Client: A phenylalanine on one of the target's strands lies under a cluster of binder side chains. The target is a PsbP C-terminal domain-containing protein from flowering plants (Mesangiospermae).

Target sequence: MESFGKVEEFAETLVSGLDRSWQRPAGVAAKLISCKSSNGFYNIEYTLQKPGESCRHIFSKIGMANNGYYNRLFTVTGQFMEEETDKYSSSVQKTVSSFKFT

Starting design, a 76-residue minibinder: QELRFDIGFLDEKGERKRFKTLDELLRSNKPFIAFGQSFDSEREAEEFIRRVPSQFRATPRRIKGIIFVNIEPAPQ

Modelled complex:
């Protein structure tokens, strides 16, 4: 993961959507909440607001593994609507943070 | 090239689940969970997207010049 730069720079690029040529409809807004690099993984928390929809809260964990030929990045991402935080936040965050290569 | 990986995370019961393929992971029916993977080219990514079953939505994106595809349950 370190070869992809500092976690803050990676997180800002992900959230800002600089590579949006394949991306979501216009008017989408994203806000970075937190990011941390730990045990070779990037852990990123952000919100995503689409027009006319509830705000989504998102946890993403990103790691790299080699398949014998290529290094590839893998992500596990969980989300819930902000108004459903009490119902889902703990379980989604726990599931995402537990992602490991085995 | 086929992706080969072992991915594990805790389920809602606190049990560690392991998956060796993307199909196994997506079939786990985890609510609100999406899986992402990088590719070496747009062509490779587009070929992968064409193989994703229709119950899922594959969304390509580029992060720091790296091509990703994010896969999630399709919208209802």
């Amino acid at each position: 993961m370190e070869s992809f730069g500092k976690v803050e720079e990676f997180a800002e690029t992900l959230v800002s959507g600089l590579d949006r040529s394949w991306q979501r409809p216009a008017g989408v807004a994203a806000k970075l909440i937190s990011c941390k690099s730990s045990n070779g993984f990037y852990n990123i928390e952000y919100t995503l607001q689409k027009p006319g929809e509830s705000c989504r809260h998102i946890f993403s964990k990103i790691g790299m593994a080699n398949n014998g030929y290529y290094n590839r990045l893998f992500t596990v991402t969980g989300q819930f609507m902000e108004e459903e935080t009490d119902k889902y936040s703990s379980s989604v965050q726990k599931t995402v943070s537990s992602f490991k290569f085995t | 090239q086929e992706l080969r990986f072992d991915i594990g995370f805790l389920d809602e019961k606190g049990e560690r689940k392991r998956f060796k393929t993307l199909d196994e992971l997506l079939r786990s029916n985890k609510p609100f969970i999406a899986f992402g993977q990088s590719f070496d080219s747009e062509r490779e990514a587009e070929e992968f997207i064409r193989r994703v079953p229709s119950q899922f939505r594959a969304t390509p994106r580029r992060i720091k010049g790296i091509i990703f595809v994010n896969i999630e349950p399709a919208p209802q």

Consultant: That is the target's Phe74. Binder residues 32 to 38 run alongside its strand, forming backbone hydrogen bonds with target residues from Arg72 to Gln79, and helices flank the pairing. Every structure and binding outcome here is computed, not measured. We compare each design with the parent sequence, meaning the best one so far.

Client: The binder's Phe39 only grazes the target's Arg72. Is it correct to say that Phe39→Gln is predicted to outperform the parent sequence?

Consultant: Incorrect; it underperforms badly, and no reliable binding arrangement emerges. So faint a contact hardly explains that. The ring may instead support the binder's own fold at the end of the pairing strand.

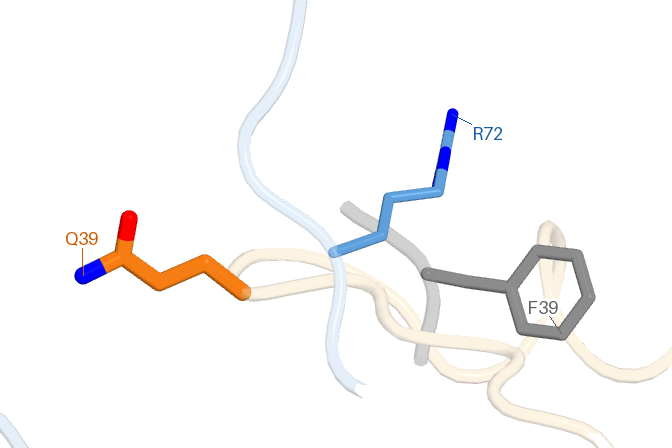
Phe39→Gln overlaid on the parent's pose near Arg72, with the old side chain gray, the new one orange and target residues blue. These views use one predicted model apiece and draw its polar contacts as dashes; a bond that most other predictions lack is treated as absent in the text.

Client: The binder's Pro60 rests on the target's Trp22. Is Pro60→Leu a predicted improvement or a regression?

Consultant: Neither; it performs on par. Leucine makes no lasting contact with the target, which suggests the Trp22 contact is dispensable.

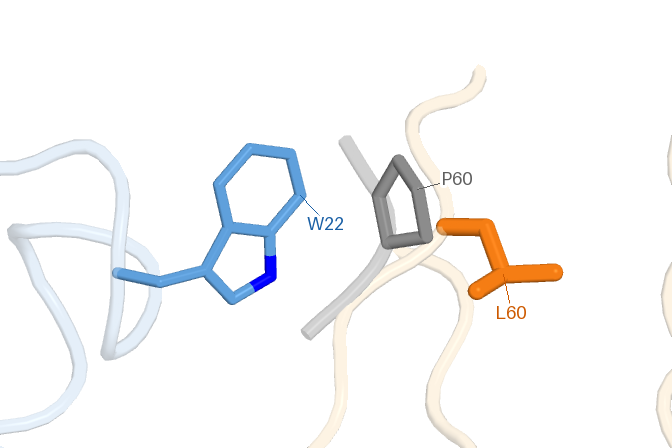
Pro60→Leu beside the target's Trp22.

Client: The binder's Ile66 sits against the target's Phe4 and Leu73. Would you expect Ile66→Gly to help engagement?

Consultant: No, it should hinder it, and the complex becomes uncertain. Glycine leaves nothing to cover those hydrophobic residues and may also loosen the binder's strand.

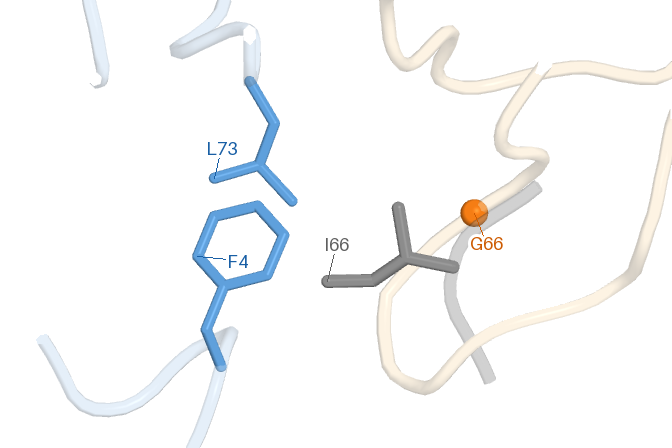
Ile66→Gly with the target's Phe4 and Leu73.

Client: The binder's Arg62 leans on the target's Asp19. Is Arg62→Lys a gain-of-affinity mutation?

Consultant: No, predicted affinity is about unchanged. Lysine keeps the charge but has no steady partner on the target, so the Asp19 contact probably adds little.

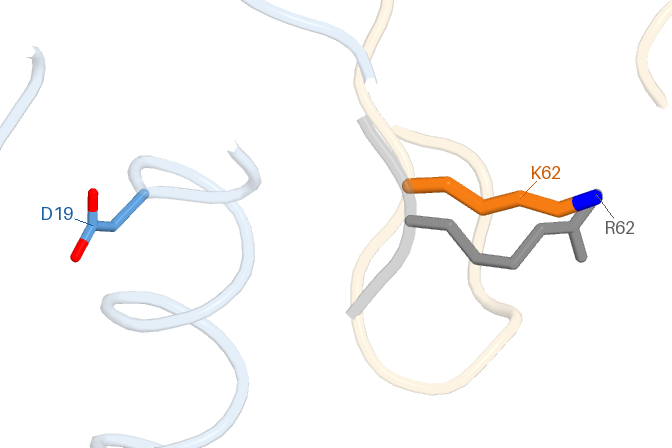
Arg62→Lys near the target's Asp19.

Client: The binder's Glu44 forms a salt bridge with the target's Arg72. Does Glu44→Val outperform the parent sequence?

Consultant: No, computed performance is on par. The bridge disappears, while the binder's Phe5 and Arg16 pick up contacts with the target's Ala65 and Lys100, respectively. These may compensate, or the bridge may be worth little, as is common when water competes for the charges.

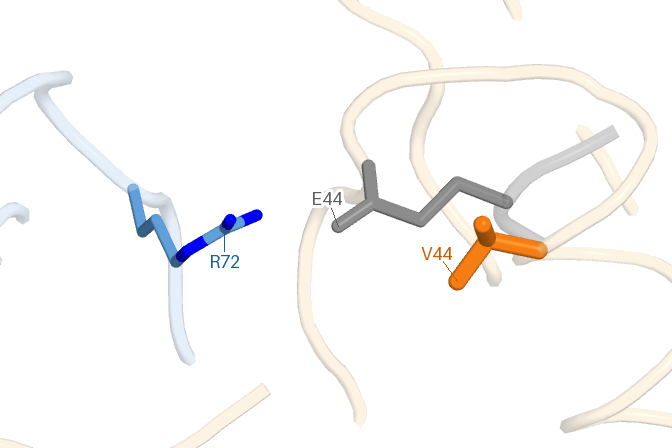
Glu44→Val opposite the target's Arg72.

Client: Back to the binder's Ile66, on the target's Phe4 and Leu73. Is Ile66→His an improvement or a regression?

Consultant: A predicted regression, with no dependable placement on the target. Histidine supplies bulk but is flat and polar. Together with the glycine result, this suggests the position needs hydrophobic packing.

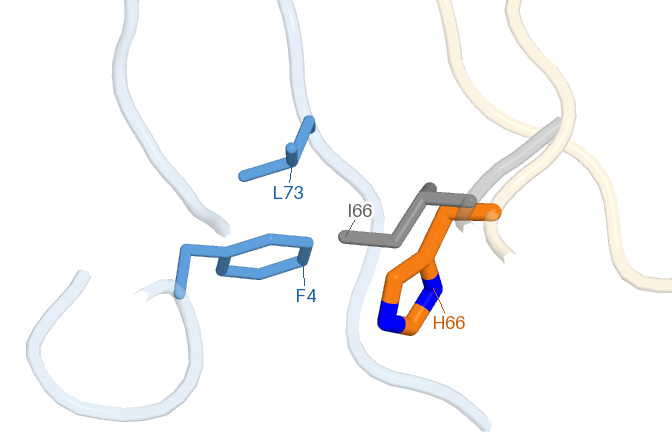
Ile66→His with the target's Phe4 and Leu73.

Client: Would you expect Pro60→Val, replacing the proline that touches the target's Trp22, to help?

Consultant: No, modelled engagement seems unaffected. Valine, like leucine, lets go of Trp22, and the binder's Arg16 meets the target's Lys100. Position 60 looks tolerant.

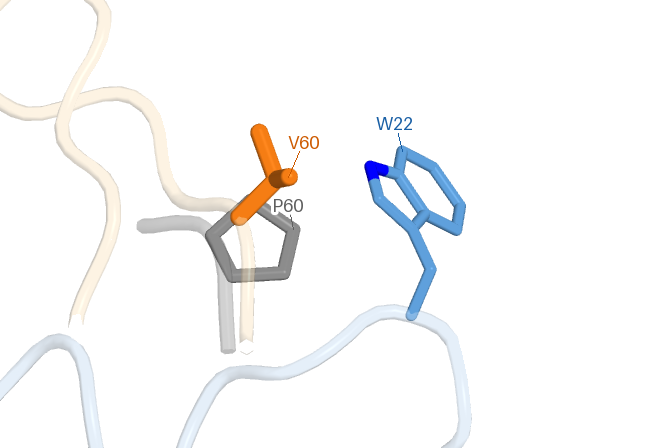
Pro60→Val beside the target's Trp22.

Client: The binder's Ala34 pairs through its backbone with the target's Thr77, and Glu44 bridges to the target's Arg72. Do Ala34→Leu and Glu44→Lys together gain affinity?

Consultant: No, they reduce predicted affinity and leave the docking in doubt. Leucine might crowd the paired strands, and lysine might repel Arg72. Valine showed that the bridge can go, but reversing the charge is a different matter, so neither mutation can be singled out.

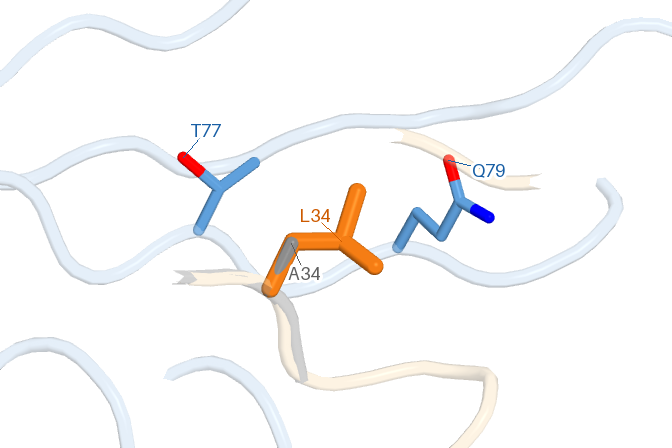
Ala34→Leu near the target's Thr77 and Gln79.

Client: The binder's Phe32 hydrogen-bonds through its backbone to the target's Gln79 and lies against Gln79 and Tyr88. Is it correct that Phe32→Met outperforms the parent sequence?

Consultant: Correct, in the prediction, and it becomes the new parent. Methionine keeps the backbone bond and Tyr88, trading the packing on Gln79 for the target's Val92. Its flexible chain plausibly fits against this helix better than a rigid ring. Elsewhere, the binder's Phe5 gains the target's Phe101, Ile7 gains Phe74, and Arg16 gains Lys100.

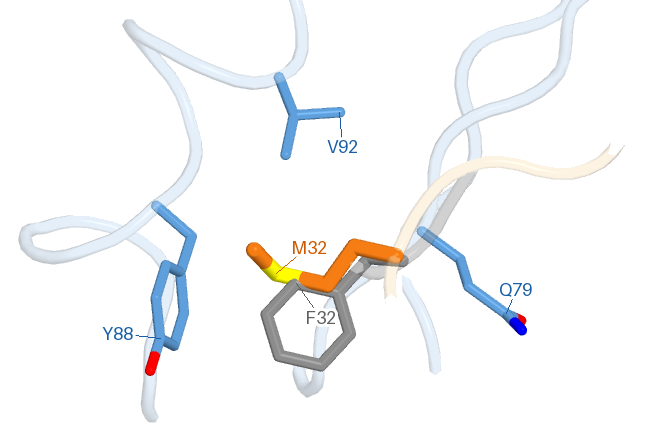
Phe32→Met with the target's Gln79, Tyr88 and Val92.

Client: The binder's Ile7 now touches the target's Phe74, Phe99 and Phe101, and Ile33 touches its Thr95. Are Ile7→Lys and Ile33→Val an improvement or a regression?

Consultant: A large predicted regression. The binder shifts and Lys7 finds no stable contact, though Val33 still meets Thr95. The binder's Phe5 slips from Phe74 and Phe101 to Phe99, its Leu3 moves onto Phe101, and its Asp6 loses the target's Thr102. A charge in this aromatic patch is the likelier cause, but the two mutations are not separated.

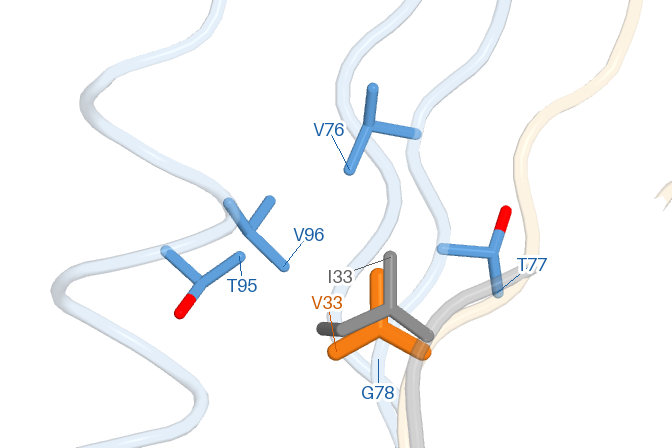
Ile33→Val among the target's Val76, Thr77, Gly78, Thr95 and Val96.

Client: The binder's Arg4 touches the target's Asn67 and hydrogen-bonds to its backbone. Leu10 rests on the target's Ser98, with backbone bonds to Thr95 and Ser98. Would you expect Arg4→Glu with Leu10→Ile to help?

Consultant: Yes, they should help, and both carry forward. Glu4 lies against the target's Arg72 and forms a salt bridge, while Ile10 keeps leucine's contacts. The binder's Arg18 gains packing on Thr102, though Phe5 leaves Phe101 and Pro60 leaves Trp22. Charge complementarity is a plausible reason, but the credit belongs to the pair.

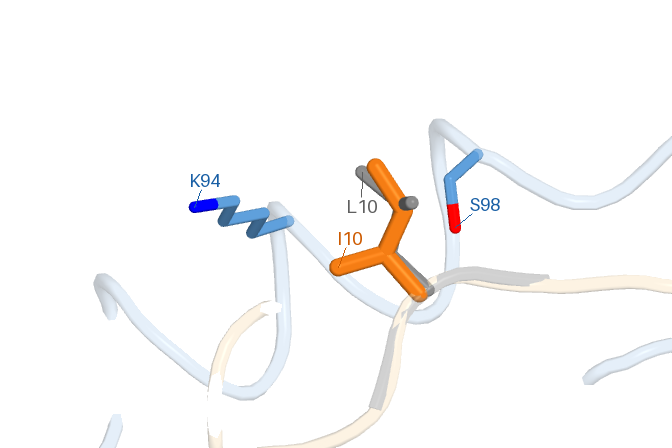
Leu10→Ile near the target's Lys94 and Ser98.

Client: The binder's Glu4 bridges to the target's Arg72, and Phe5 covers the target's Ala65, Asn66, Asn67 and Phe74. Do Glu4→Ala and Phe5→Trp gain affinity?

Consultant: No, predicted affinity falls. Ala4 merely brushes Asn67, and Trp5 lies against Asn67, Arg72 and Phe74. The binder's Arg16 also loses a hydrogen bond to the backbone of the target's Ser98. The missing charge, the larger ring or both could be responsible.

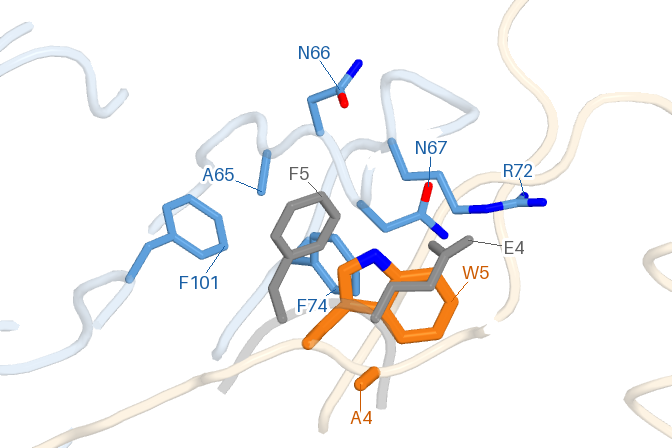
Glu4→Ala and Phe5→Trp with the target's Ala65, Asn66, Asn67, Arg72, Phe74 and Phe101.

Client: Consider the binder's Ala34, backbone-paired with the target's Thr77. Is it correct that Ala34→Ser outperforms the parent sequence?

Consultant: Incorrect; computed performance is on par. The pairing survives, although the binder's Ile7 loses Phe101 and Arg16 loses Lys100. A backbone contact can presumably accommodate either small side chain.

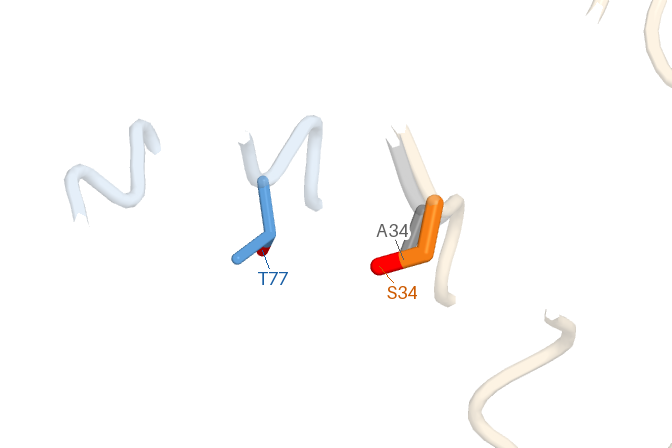
Ala34→Ser across from the target's Thr77.

Client: The binder's Pro31 sits in a loop with no regular target contact. Is Pro31→Gly an improvement or a regression?

Consultant: A predicted improvement, and it joins the parent sequence. Glycine has no steady contact either, but the binder's Asn29 now hydrogen-bonds to the target's Thr95 and Phe5 regains Phe101. Packing is lost between Glu4 and Arg72, Ile7 and Phe74, and Arg16 and Lys100. The effect seems indirect: a freer backbone may let the loop settle against the target's helix.

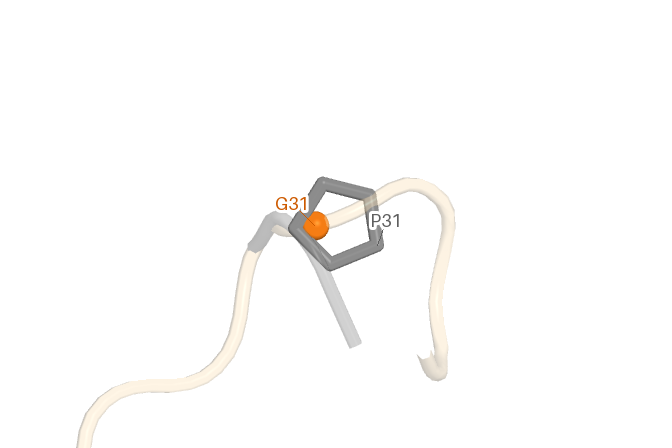
Pro31→Gly, with no target residue close enough to be drawn.

Client: The binder's Met32 has its backbone bond to the target's Gln79 and its side chain on Tyr88 and Val92. Would you expect Met32→Gly to help?

Consultant: No, it should hinder engagement severely. Glycine only skims the target's Thr77, Gly78 and Gln79. The Asn29 bond to Thr95 and the Phe5 contact with Phe101 vanish, although Ile7 regains Phe74. The loop probably needs a side chain to anchor it, especially with glycine already at 31.

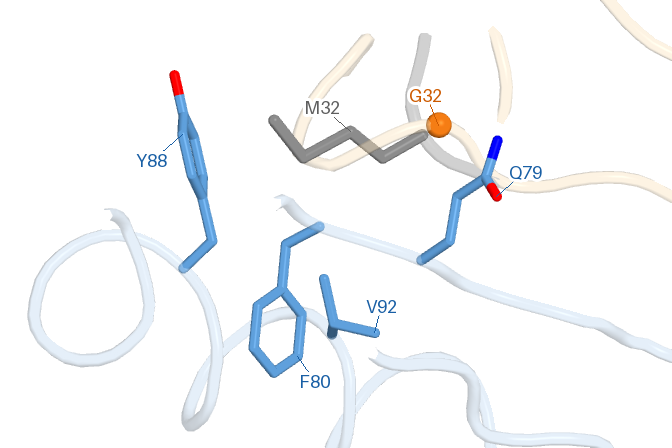
Met32→Gly with the target's Gln79, Phe80, Tyr88 and Val92.

Client: Met32→Phe restores the starting residue in place of the methionine on the target's Tyr88 and Val92. Is it a gain-of-affinity mutation?

Consultant: No, predicted affinity drops sharply. The ring keeps the Gln79 backbone bond and Tyr88 but misses Val92. Phe5 loses Phe101, while Glu4 and Arg16 regain their packing on Arg72 and Lys100. Both comparisons with phenylalanine favor methionine, so shape and reach appear to matter more than bulk.

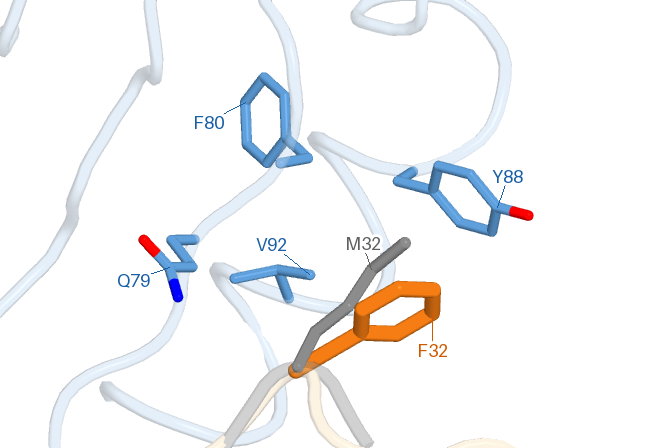
Met32→Phe with the target's Gln79, Phe80, Tyr88 and Val92.

Client: The binder's Arg61 makes no consistent contact with the target. Is it correct that Arg61→Val outperforms the parent sequence?

Consultant: Incorrect; it underperforms heavily in the prediction. Valine meets the target's Leu14 and Gly17, and the binder changes position. Leu3, Ile7 and Phe35 gain contacts with the target's Asn67, Phe74 and Val76, but Met32 loses Val92, Asn29 loses Thr95, and Phe5 loses Phe101. The new hydrophobic contact may draw the binder away from a better fit.

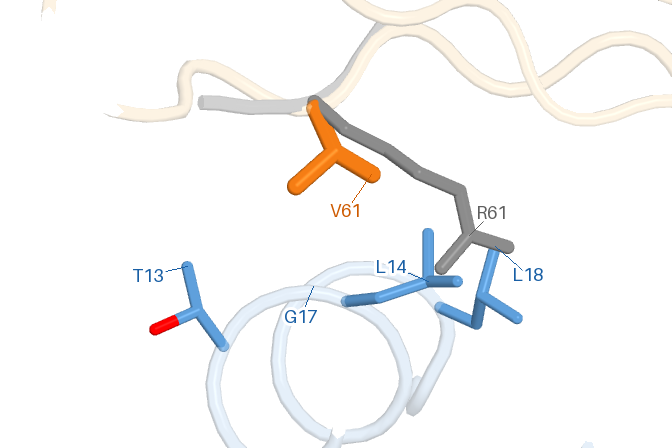
Arg61→Val, with the old binder overlaid on the new pose, near the target's Thr13, Leu14, Gly17 and Leu18.

Client: The binder's Phe39 is still just within reach of the target's Arg72. Is Phe39→Glu an improvement or a regression?

Consultant: A large predicted regression, with no trustworthy complex despite the opposite charge nearby. Glutamine fared similarly, so losing the hydrophobic ring is the likely problem, though the target contacts don't show why.

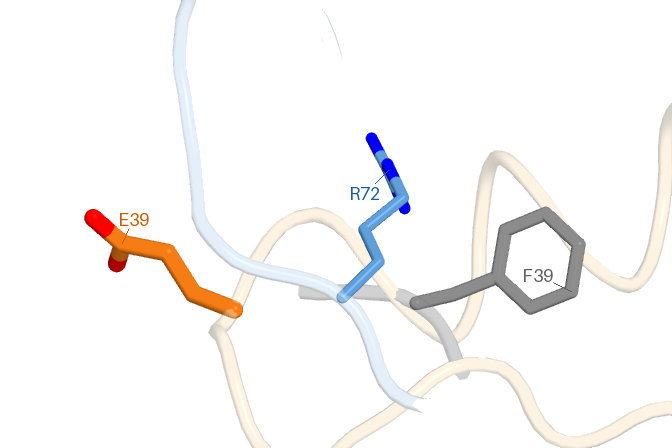
Phe39→Glu overlaid on the parent's pose near the target's Arg72.

Client: Which design comes out best overall?

Consultant: The one carrying Arg4→Glu, Leu10→Ile, Pro31→Gly and Phe32→Met. It is predicted to bind far better than the start, with a confidently modelled interface.

Final sequence: QELEFDIGFIDEKGERKRFKTLDELLRSNKGMIAFGQSFDSEREAEEFIRRVPSQFRATPRRIKGIIFVNIEPAPQ

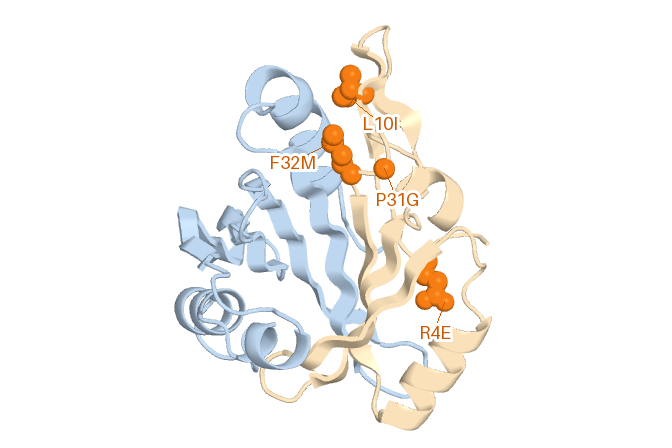
The whole final complex, with the target pale blue, the binder pale orange and side chains that differ from the start as orange spheres.

Client: So what does this target want from a binder?

Consultant: The predictions favor a strand that pairs with the target's Leu73, Thr75, Thr77 and Gln79 through binder positions 38, 36, 34 and 32, with hydrophobic side chains around it. The binder's Phe5, Ile7 and Phe35 cover the patch formed by the target's Phe74, Val76, Phe99 and Phe101, while Ile66 and Phe68 cover its Leu73. At the target's Tyr88 and Val92, they favor a flexible methionine at 32, preceded by glycine, with the binder's Asn29 hydrogen-bonding to the target's Ser91 and Thr95.

Position 34 accepts alanine or serine, and 60 and 62 tolerate the changes tried, as does 44 with valine. Glu4 and Ile10 help as a pair, though neither holds a steady contact in the final model. The predictions disfavor polar replacements for Phe39, glycine or histidine at 66, glycine or phenylalanine at 32, and valine at 61. Lysine at 7 or 44, leucine at 34, and alanine at 4 with tryptophan at 5 are also suspect, but appear only in paired mutations.